Mutating a minibinder against an adenosyltransferase

The target was ATP--cob(I)alamin adenosyltransferase from Burkholderiaceae, possibly a single domain of it.

Target sequence: MLSQPTPSVFDVTEFPFVVVRNEAIVSGYAPRWIDNMQMLLRIGTPFVMIFPAGRPEETHEDRKQRGLWLKENRDALAAVCRALITIEPDASERAAAQATAPGIEKAFGVPVDVVASPDEARQVALRRMTETV

Starting binder sequence: SEEEEEEKRYRKYYYILKKRIKENFPEFADEEFVREAFKSLGEILKKKGFKVADKEMEEYAEEYLENGGDIDEEEQ

Predicted complex (target, then binder):
Amino acid sequence: MLSQPTPSVFDVTEFPFVVVRNEAIVSGYAPRWIDNMQMLLRIGTPFVMIFPAGRPEETHEDRKQRGLWLKENRDALAAVCRALITIEPDASERAAAQATAPGIEKAFGVPVDVVASPDEARQVALRRMTETV
Amino acid sequence: SEEEEEEKRYRKYYYILKKRIKENFPEFADEEFVREAFKSLGEILKKKGFKVADKEMEEYAEEYLENGGDIDEEEQ
Repeated sequence: MLSQPTPSVFDVTEFPFVVVRNEAIVSGYAPRWIDNMQMLLRIGTPFVMIFPAGRPEETHEDRKQRGLWLKENRDALAAVCRALITIEPDASERAAAQATAPGIEKAFGVPVDVVASPDEARQVALRRMTETV
Repeated sequence: SEEEEEEKRYRKYYYILKKRIKENFPEFADEEFVREAFKSLGEILKKKGFKVADKEMEEYAEEYLENGGDIDEEEQ
């Protein structure tokens, strides 16, 4: 590889909008996710993370490993990540995601937004990038 | 009737939330997280125009906590 590694789990072509690649969510992906998150932390430039619609189910083990990393790295993430933004077009799934957002914010130290569309996600992302921390 | 369709629609939200918590946040689903989630769902549903009693959401949260989030029951 001739250049520095690029994140394989995240699409950073429109940084500071960091978009999760749903195709990367496969069994055993948590170590790559963690490595890519650490890369973003090392860069140190503020960003927002966007989860596109149609997110695949992940294994319990991947979810647990990612969750433990988030818990252990809460302060570091909160210093640079301005929001976790989920796109959920389905009204009932969106309501359930919205219902869990306050608890997730408390657990991870990062604002959580749930929106219905990519356009709404961009609007929220811009707002989060301009807020005073 | 509209009443029957309304009840069917908000009951599905309860099952979707149960499943989401169990499948996505088992590490973080302590009593406080669960109670806050169902309370928030009730508020969201009220804003959508559903007539949802606060006590009903509290009862759903209690059921989740007592059953360990088991969602394999029929809900179709």

Nothing was measured, and every structure and effect on binding here was computed.

The first variant carried A37->S in the binder's second helix, and binding would probably be untouched. Alanine only grazed target A99 and T100, and serine did the same. There seemed to be room for a hydroxyl, but no use for it. The starting design remained the incumbent.

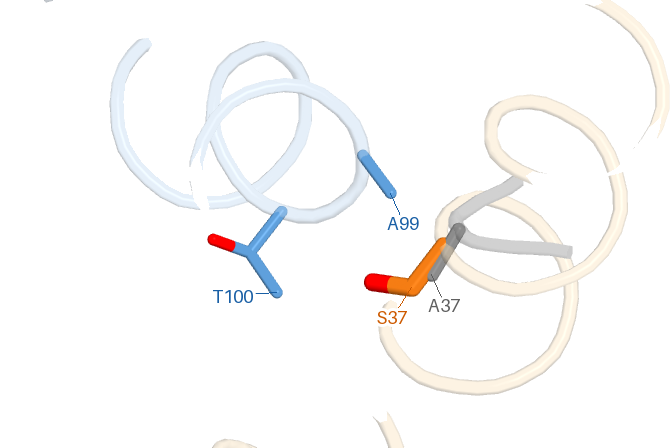
A37->S beside target A99 and T100, with the old side chain in gray, the new one in orange and target residues in blue. These views use one predicted model apiece and draw its polar contacts as dashes; the text counts only contacts that most of the models share.

With I21->W in the first helix, the predicted interaction suffered badly. Isoleucine had only brushed target T100, and the tryptophan variant could not be placed reliably. A position with little contact may still lack room for a large ring.

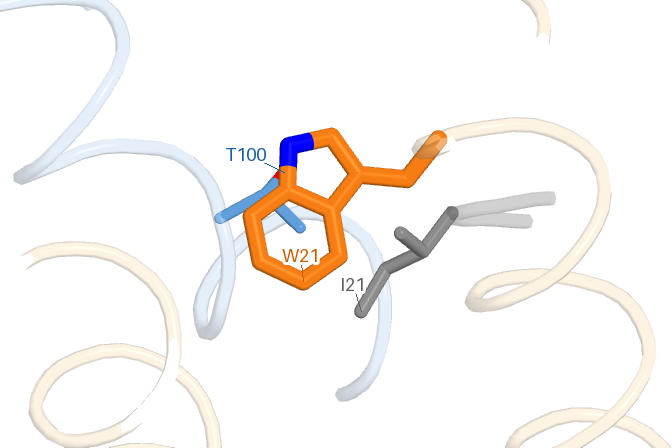
I21->W with target T100.

S40->A, in the second helix, appeared in the model to impair binding severely. Both side chains rested against target A99, so the contacts did not explain the loss. The missing hydroxyl hinted that this position preferred a polar group.

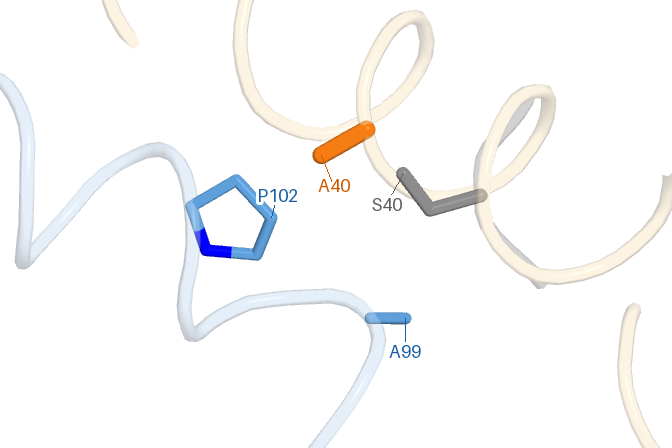
S40->A with target A99 and P102.

After E36->Q and I44->Y, both in the second helix, predicted binding was much reduced. Binder E36 had lain against target P102 and formed a salt bridge with K106, while binder I44 had packed against target A95, Q98 and A99. The variant had no dependable pose. Either the lost charge or the bulky ring could have been responsible.

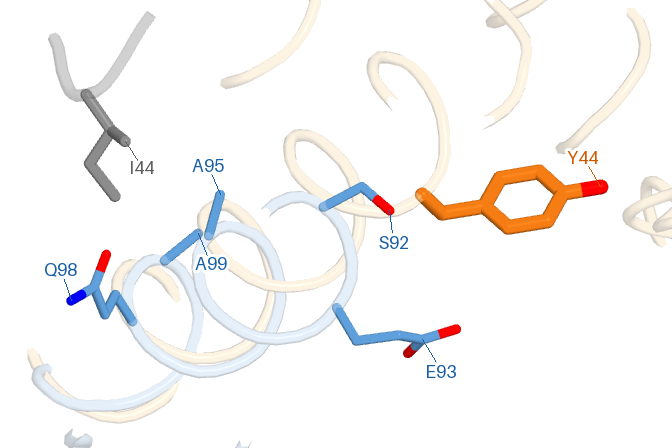
I44->Y overlaid on the earlier design's pose, with target S92, E93, A95, Q98 and A99.

If I16->V were made in the first helix, binding would probably be seriously compromised. Isoleucine had packed against target S92 and E93, and with valine no clear binding mode emerged. The contacts offered little explanation for so large a response to one methylene.

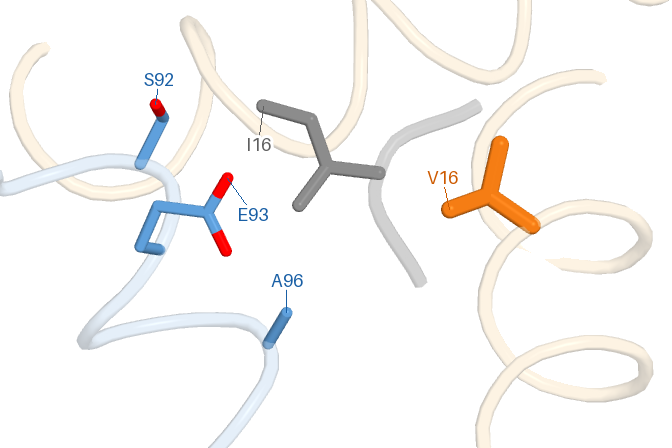
I16->V overlaid on the earlier design's pose, with target S92, E93 and A96.

With F25->L and S40->N together, the modelled interaction benefited. Leucine kept the phenylalanine's packing against target T100 and I104. Asparagine stayed against target A99, and its longer side chain reached that residue's backbone to form a hydrogen bond. Binder E32 lost its salt bridge with target K106. Neither mutation could take sole credit, and both were carried forward in the new incumbent.

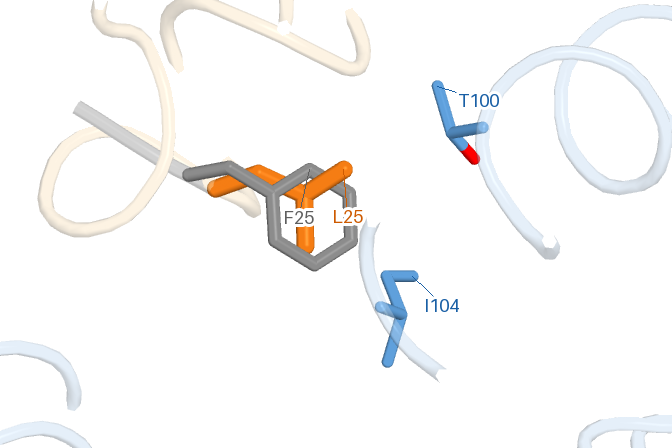
F25->L with target T100 and I104.

I16->A with the reversion N40->S appeared to leave predicted binding unaffected. Alanine still met target S92 and E93, so valine's poor result was unlikely to be a simple matter of size. Serine kept contact with target A99 but gave up the hydrogen bond, and binder I44 lost touch with target A95. That hydrogen bond therefore looked dispensable, unless the alanine compensated. The incumbent stood.

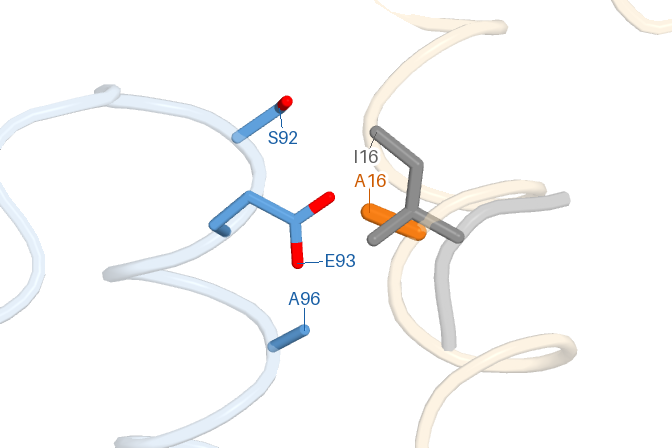
I16->A with target S92, E93 and A96.

Predicted binding after L17->Y, in the first helix, was sharply reduced. Leucine had sat against target A96 and A99, and the tyrosine variant found no convincing pose. Alanines offer a shallow nonpolar surface that lets helices approach closely, and a long aromatic side chain may have held them apart.

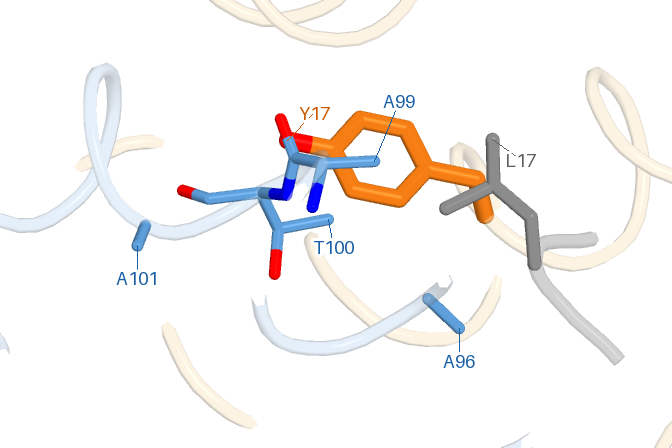
L17->Y overlaid on the earlier design's pose, with target A96, A99, T100 and A101.

If E27->D were made, late in the first helix, binding would probably be improved. Glutamate had packed against target K64, whereas aspartate only skimmed K64 and K71. The shorter side chain kept a negative charge near these lysines, but no new bond accounted for the gain. D27 joined L25 and N40 in the incumbent.

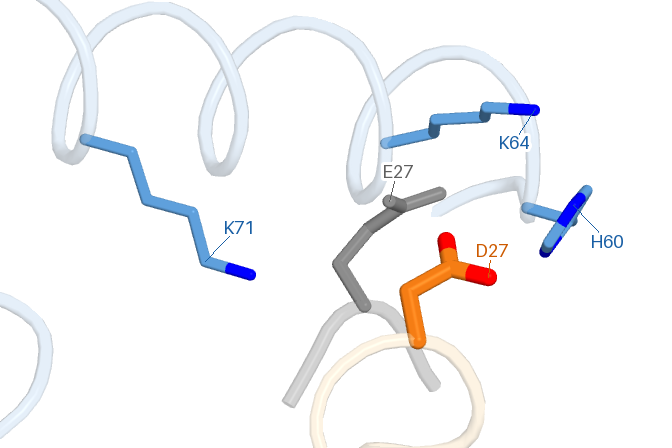
E27->D with target H60, K64 and K71.

With I21->Q and I44->M, the computed interaction suffered heavily. The isoleucines had respectively grazed target T100 and packed against target A95, Q98 and A99, and the variant's placement was uncertain. Both replacements were longer and more flexible, and glutamine was also polar, but their effects could not be separated.

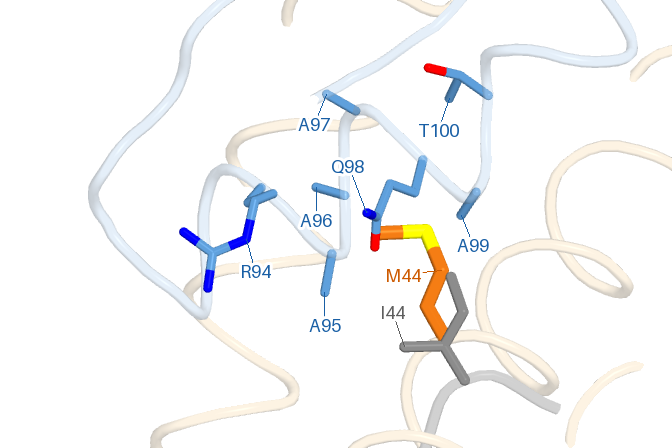
I44->M overlaid on the earlier design's pose, with target R94 through T100.

I16->A paired with N24->R appeared to impair modelled binding greatly. In the incumbent, binder I16 lay against target S92 and E93, and binder N24, in the first helix, had a backbone hydrogen bond to target R63. No reliable complex emerged. Since A16 had been tolerated before, suspicion fell on the new positive charge near R63, or on the combination.

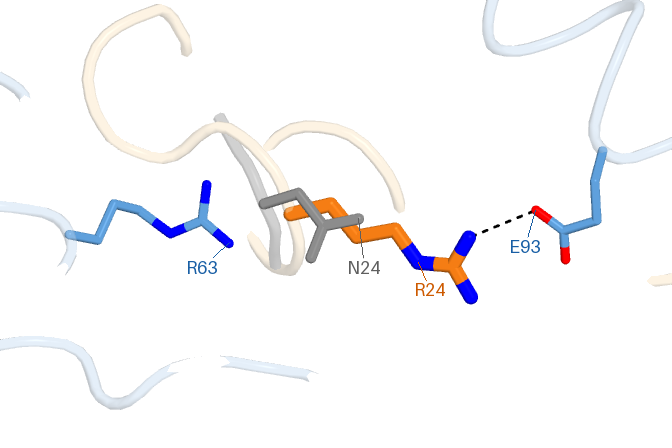
N24->R with target R63 and E93.

After N24->R and F28->I, predicted binding was greatly reduced. The arginine gave up the hydrogen bond to target R63 and sat near the like charge of target R55. Isoleucine kept the phenylalanine's contact with target F108 but traded A107 for I104. Binder R20 left target A97 and formed a salt bridge with E93, and binder D27 gained a backbone hydrogen bond to target K71. Repulsion or altered packing may have outweighed these additions.

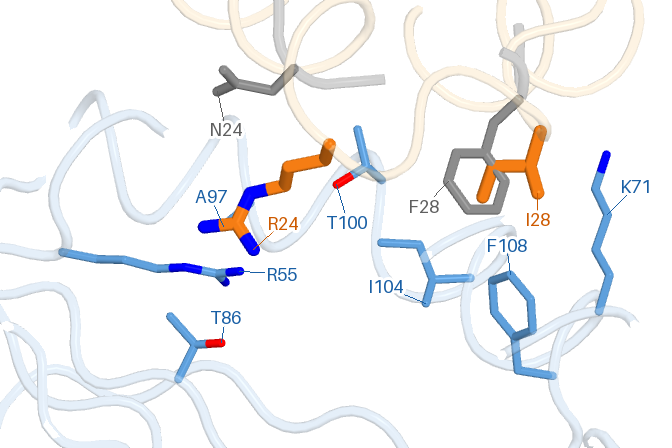
F28->I and N24->R with target R55, K71, T86, A97, T100, I104 and F108.

If Y14->A and F28->I were made in the first helix, binding would probably be unchanged. Position 14 had no lasting target contact in either form. This time I28 reached target I104 while keeping both A107 and F108, and binder R20 again paired with target E93. The nonpolar patch apparently did not require an aromatic partner. The incumbent was kept.

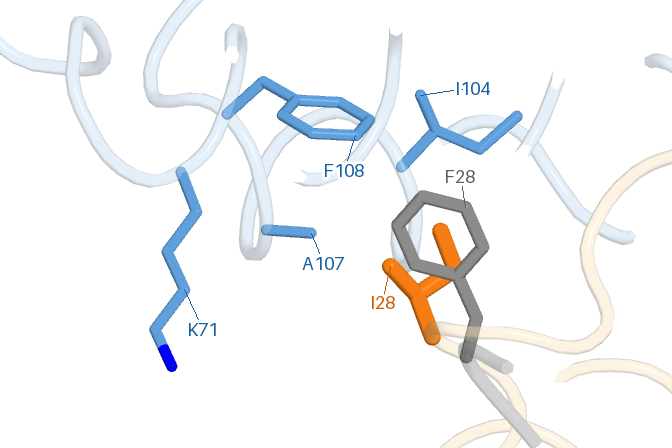
F28->I with target K71, I104, A107 and F108.

With N24->R and A37->S, the predicted interaction was unaffected. The arginine exchanged the bond to target R63 for a hydrogen bond to the backbone of target R55, while S37, like alanine, stayed at the fringe of target A99 and T100. Binder R20 gained salt bridges with target E88 and E93. Arginine at 24 was thus tolerable in some settings and could not alone explain the earlier losses. Neither mutation was retained.

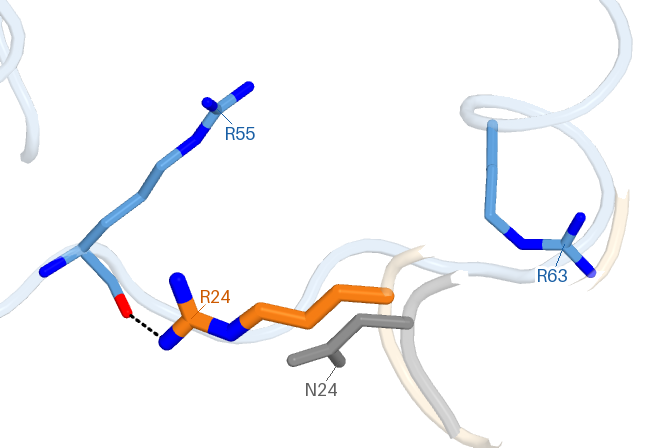
N24->R with target R55 and R63.

L25->M with I44->L appeared to impair computed binding severely. L44 kept the isoleucine's contacts with target A95, Q98 and A99, but M25 lost the leucine's hold on target T100 and I104. The first helix seemed to shift: binder Y13 left target A95, binder I16 left target S92 and E93, binder L17 reached target S92, and binder R20 reached both S92 and E93. This pointed toward methionine, although neither mutation was tried alone.

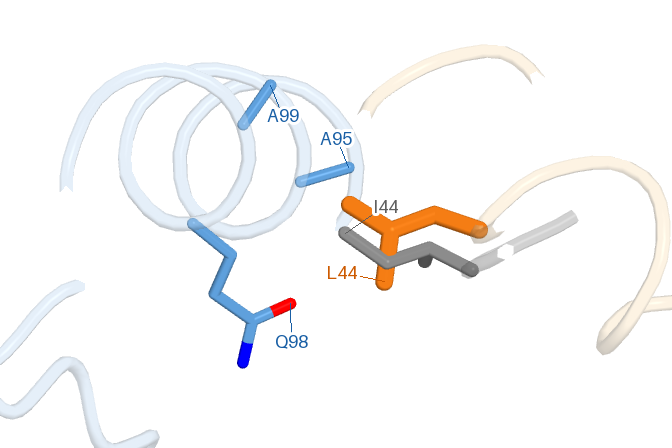
I44->L with target A95, Q98 and A99.

Predicted binding after I16->A alone was essentially unchanged. Alanine preserved the packing against target S92 and E93, while binder K12 reached target S92 and binder R20 packed against target T100. Isoleucine's bulk appeared unnecessary, and the earlier reversion to S40 now looked more likely to have been neutral in itself. The incumbent kept I16.

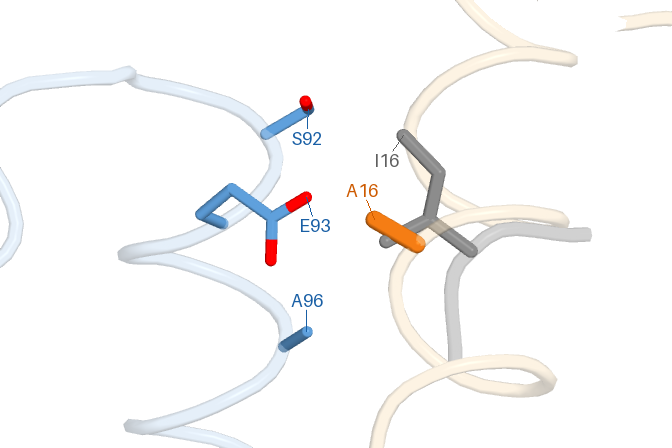
I16->A with target S92, E93 and A96.

If A37->L and N40->L were made, binding would probably be badly compromised. Binder A37 had lightly touched target A99 and T100, and binder N40 had packed against A99 and bonded to its backbone. The variant did not settle into a credible pose. Two leucines a helical turn apart may have crowded this surface, and a leucine side chain cannot form hydrogen bonds.

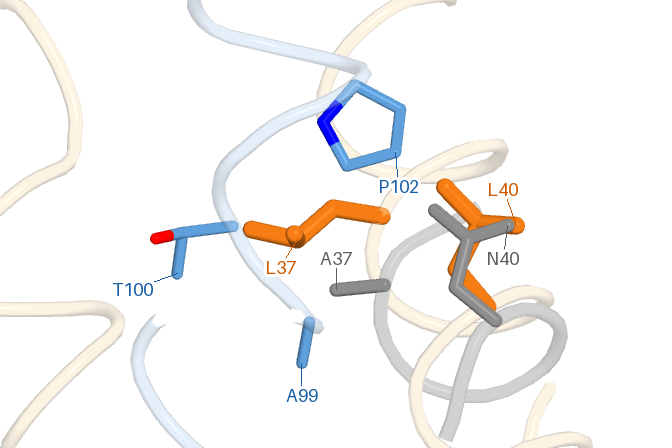
N40->L and A37->L with target A99, T100 and P102.

When L17->Y was tried again, now with D27 present, the modelled interaction suffered greatly. Tyrosine packed against target A96 and A99 as leucine had, and binder Y13 reached target A91, but binder L25 lost target T100 and I104. The ring seemed to fit locally at the cost of packing farther along the helix.

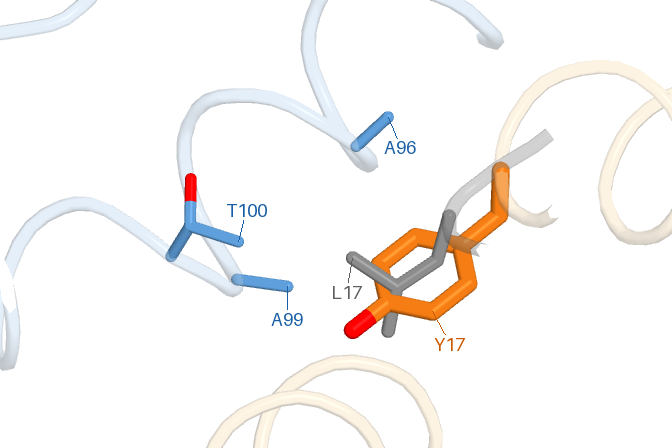
L17->Y with target A96, A99 and T100.

P26->E with A37->L appeared to impair predicted binding markedly. Proline had grazed target R63, and glutamate formed a salt bridge with it. L37 pressed against target T100, which alanine had only brushed. Binder I16 gained contact with target A96 and binder R20 paired with target E93, but binder F33 lost target T100 and I104. Leucine may have displaced F33, though removing the proline could also have altered the backbone.

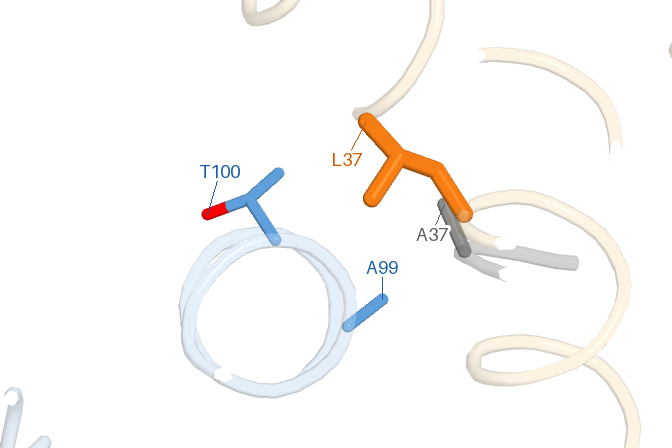
A37->L with target A99 and T100.

The best design overall carried F25->L, E27->D and S40->N. It was predicted to bind better than the starting design, with a confidently modelled interface.

Final binder sequence: SEEEEEEKRYRKYYYILKKRIKENLPDFADEEFVREAFKNLGEILKKKGFKVADKEMEEYAEEYLENGGDIDEEEQ

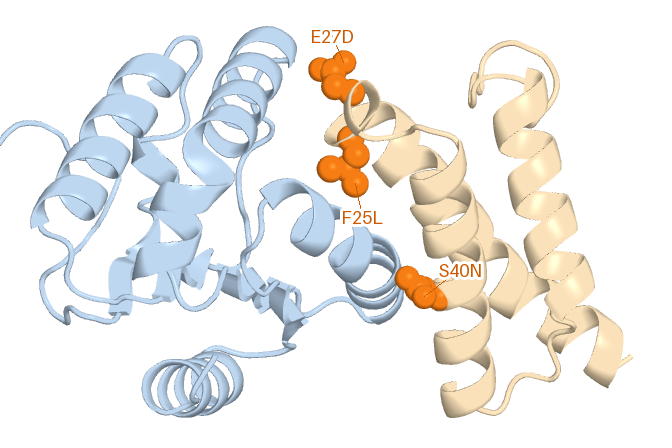
The final complex, with the target in pale blue, the binder in pale orange and the side chains that differ from the start as orange spheres.

The predictions favored close packing along the target's alanine-rich surface. Binder Y13, L17, R20, L41 and I44 covered the stretch from target A95 to A99, with leucine clearly preferred to tyrosine at 17. Binder L25 and F33 covered target T100 and I104, and each variant seen to lose either residue's packing there fared much worse. Binder position 28 suited a hydrophobic side chain, phenylalanine or isoleucine, against target A107 and F108. Position 16, facing target S92 and E93, accepted isoleucine or alanine, though valine did poorly.

Among polar residues, the predictions favored asparagine or serine at binder position 40 beside target A99, and aspartate at 27 near target K64 and K71. The best design also had a salt bridge from binder E36 to target K106, a hydrogen bond from binder R20 to target T100, and backbone hydrogen bonds from binder E23 and N24 to target R63.

The predictions favored keeping binder position 37 small and avoiding large rings at 17 and 21. Replacing I44 or putting arginine at 24 looked risky, although both were tried only alongside other mutations. Extra salt bridges did not rescue predicted binding when the nonpolar packing was lost.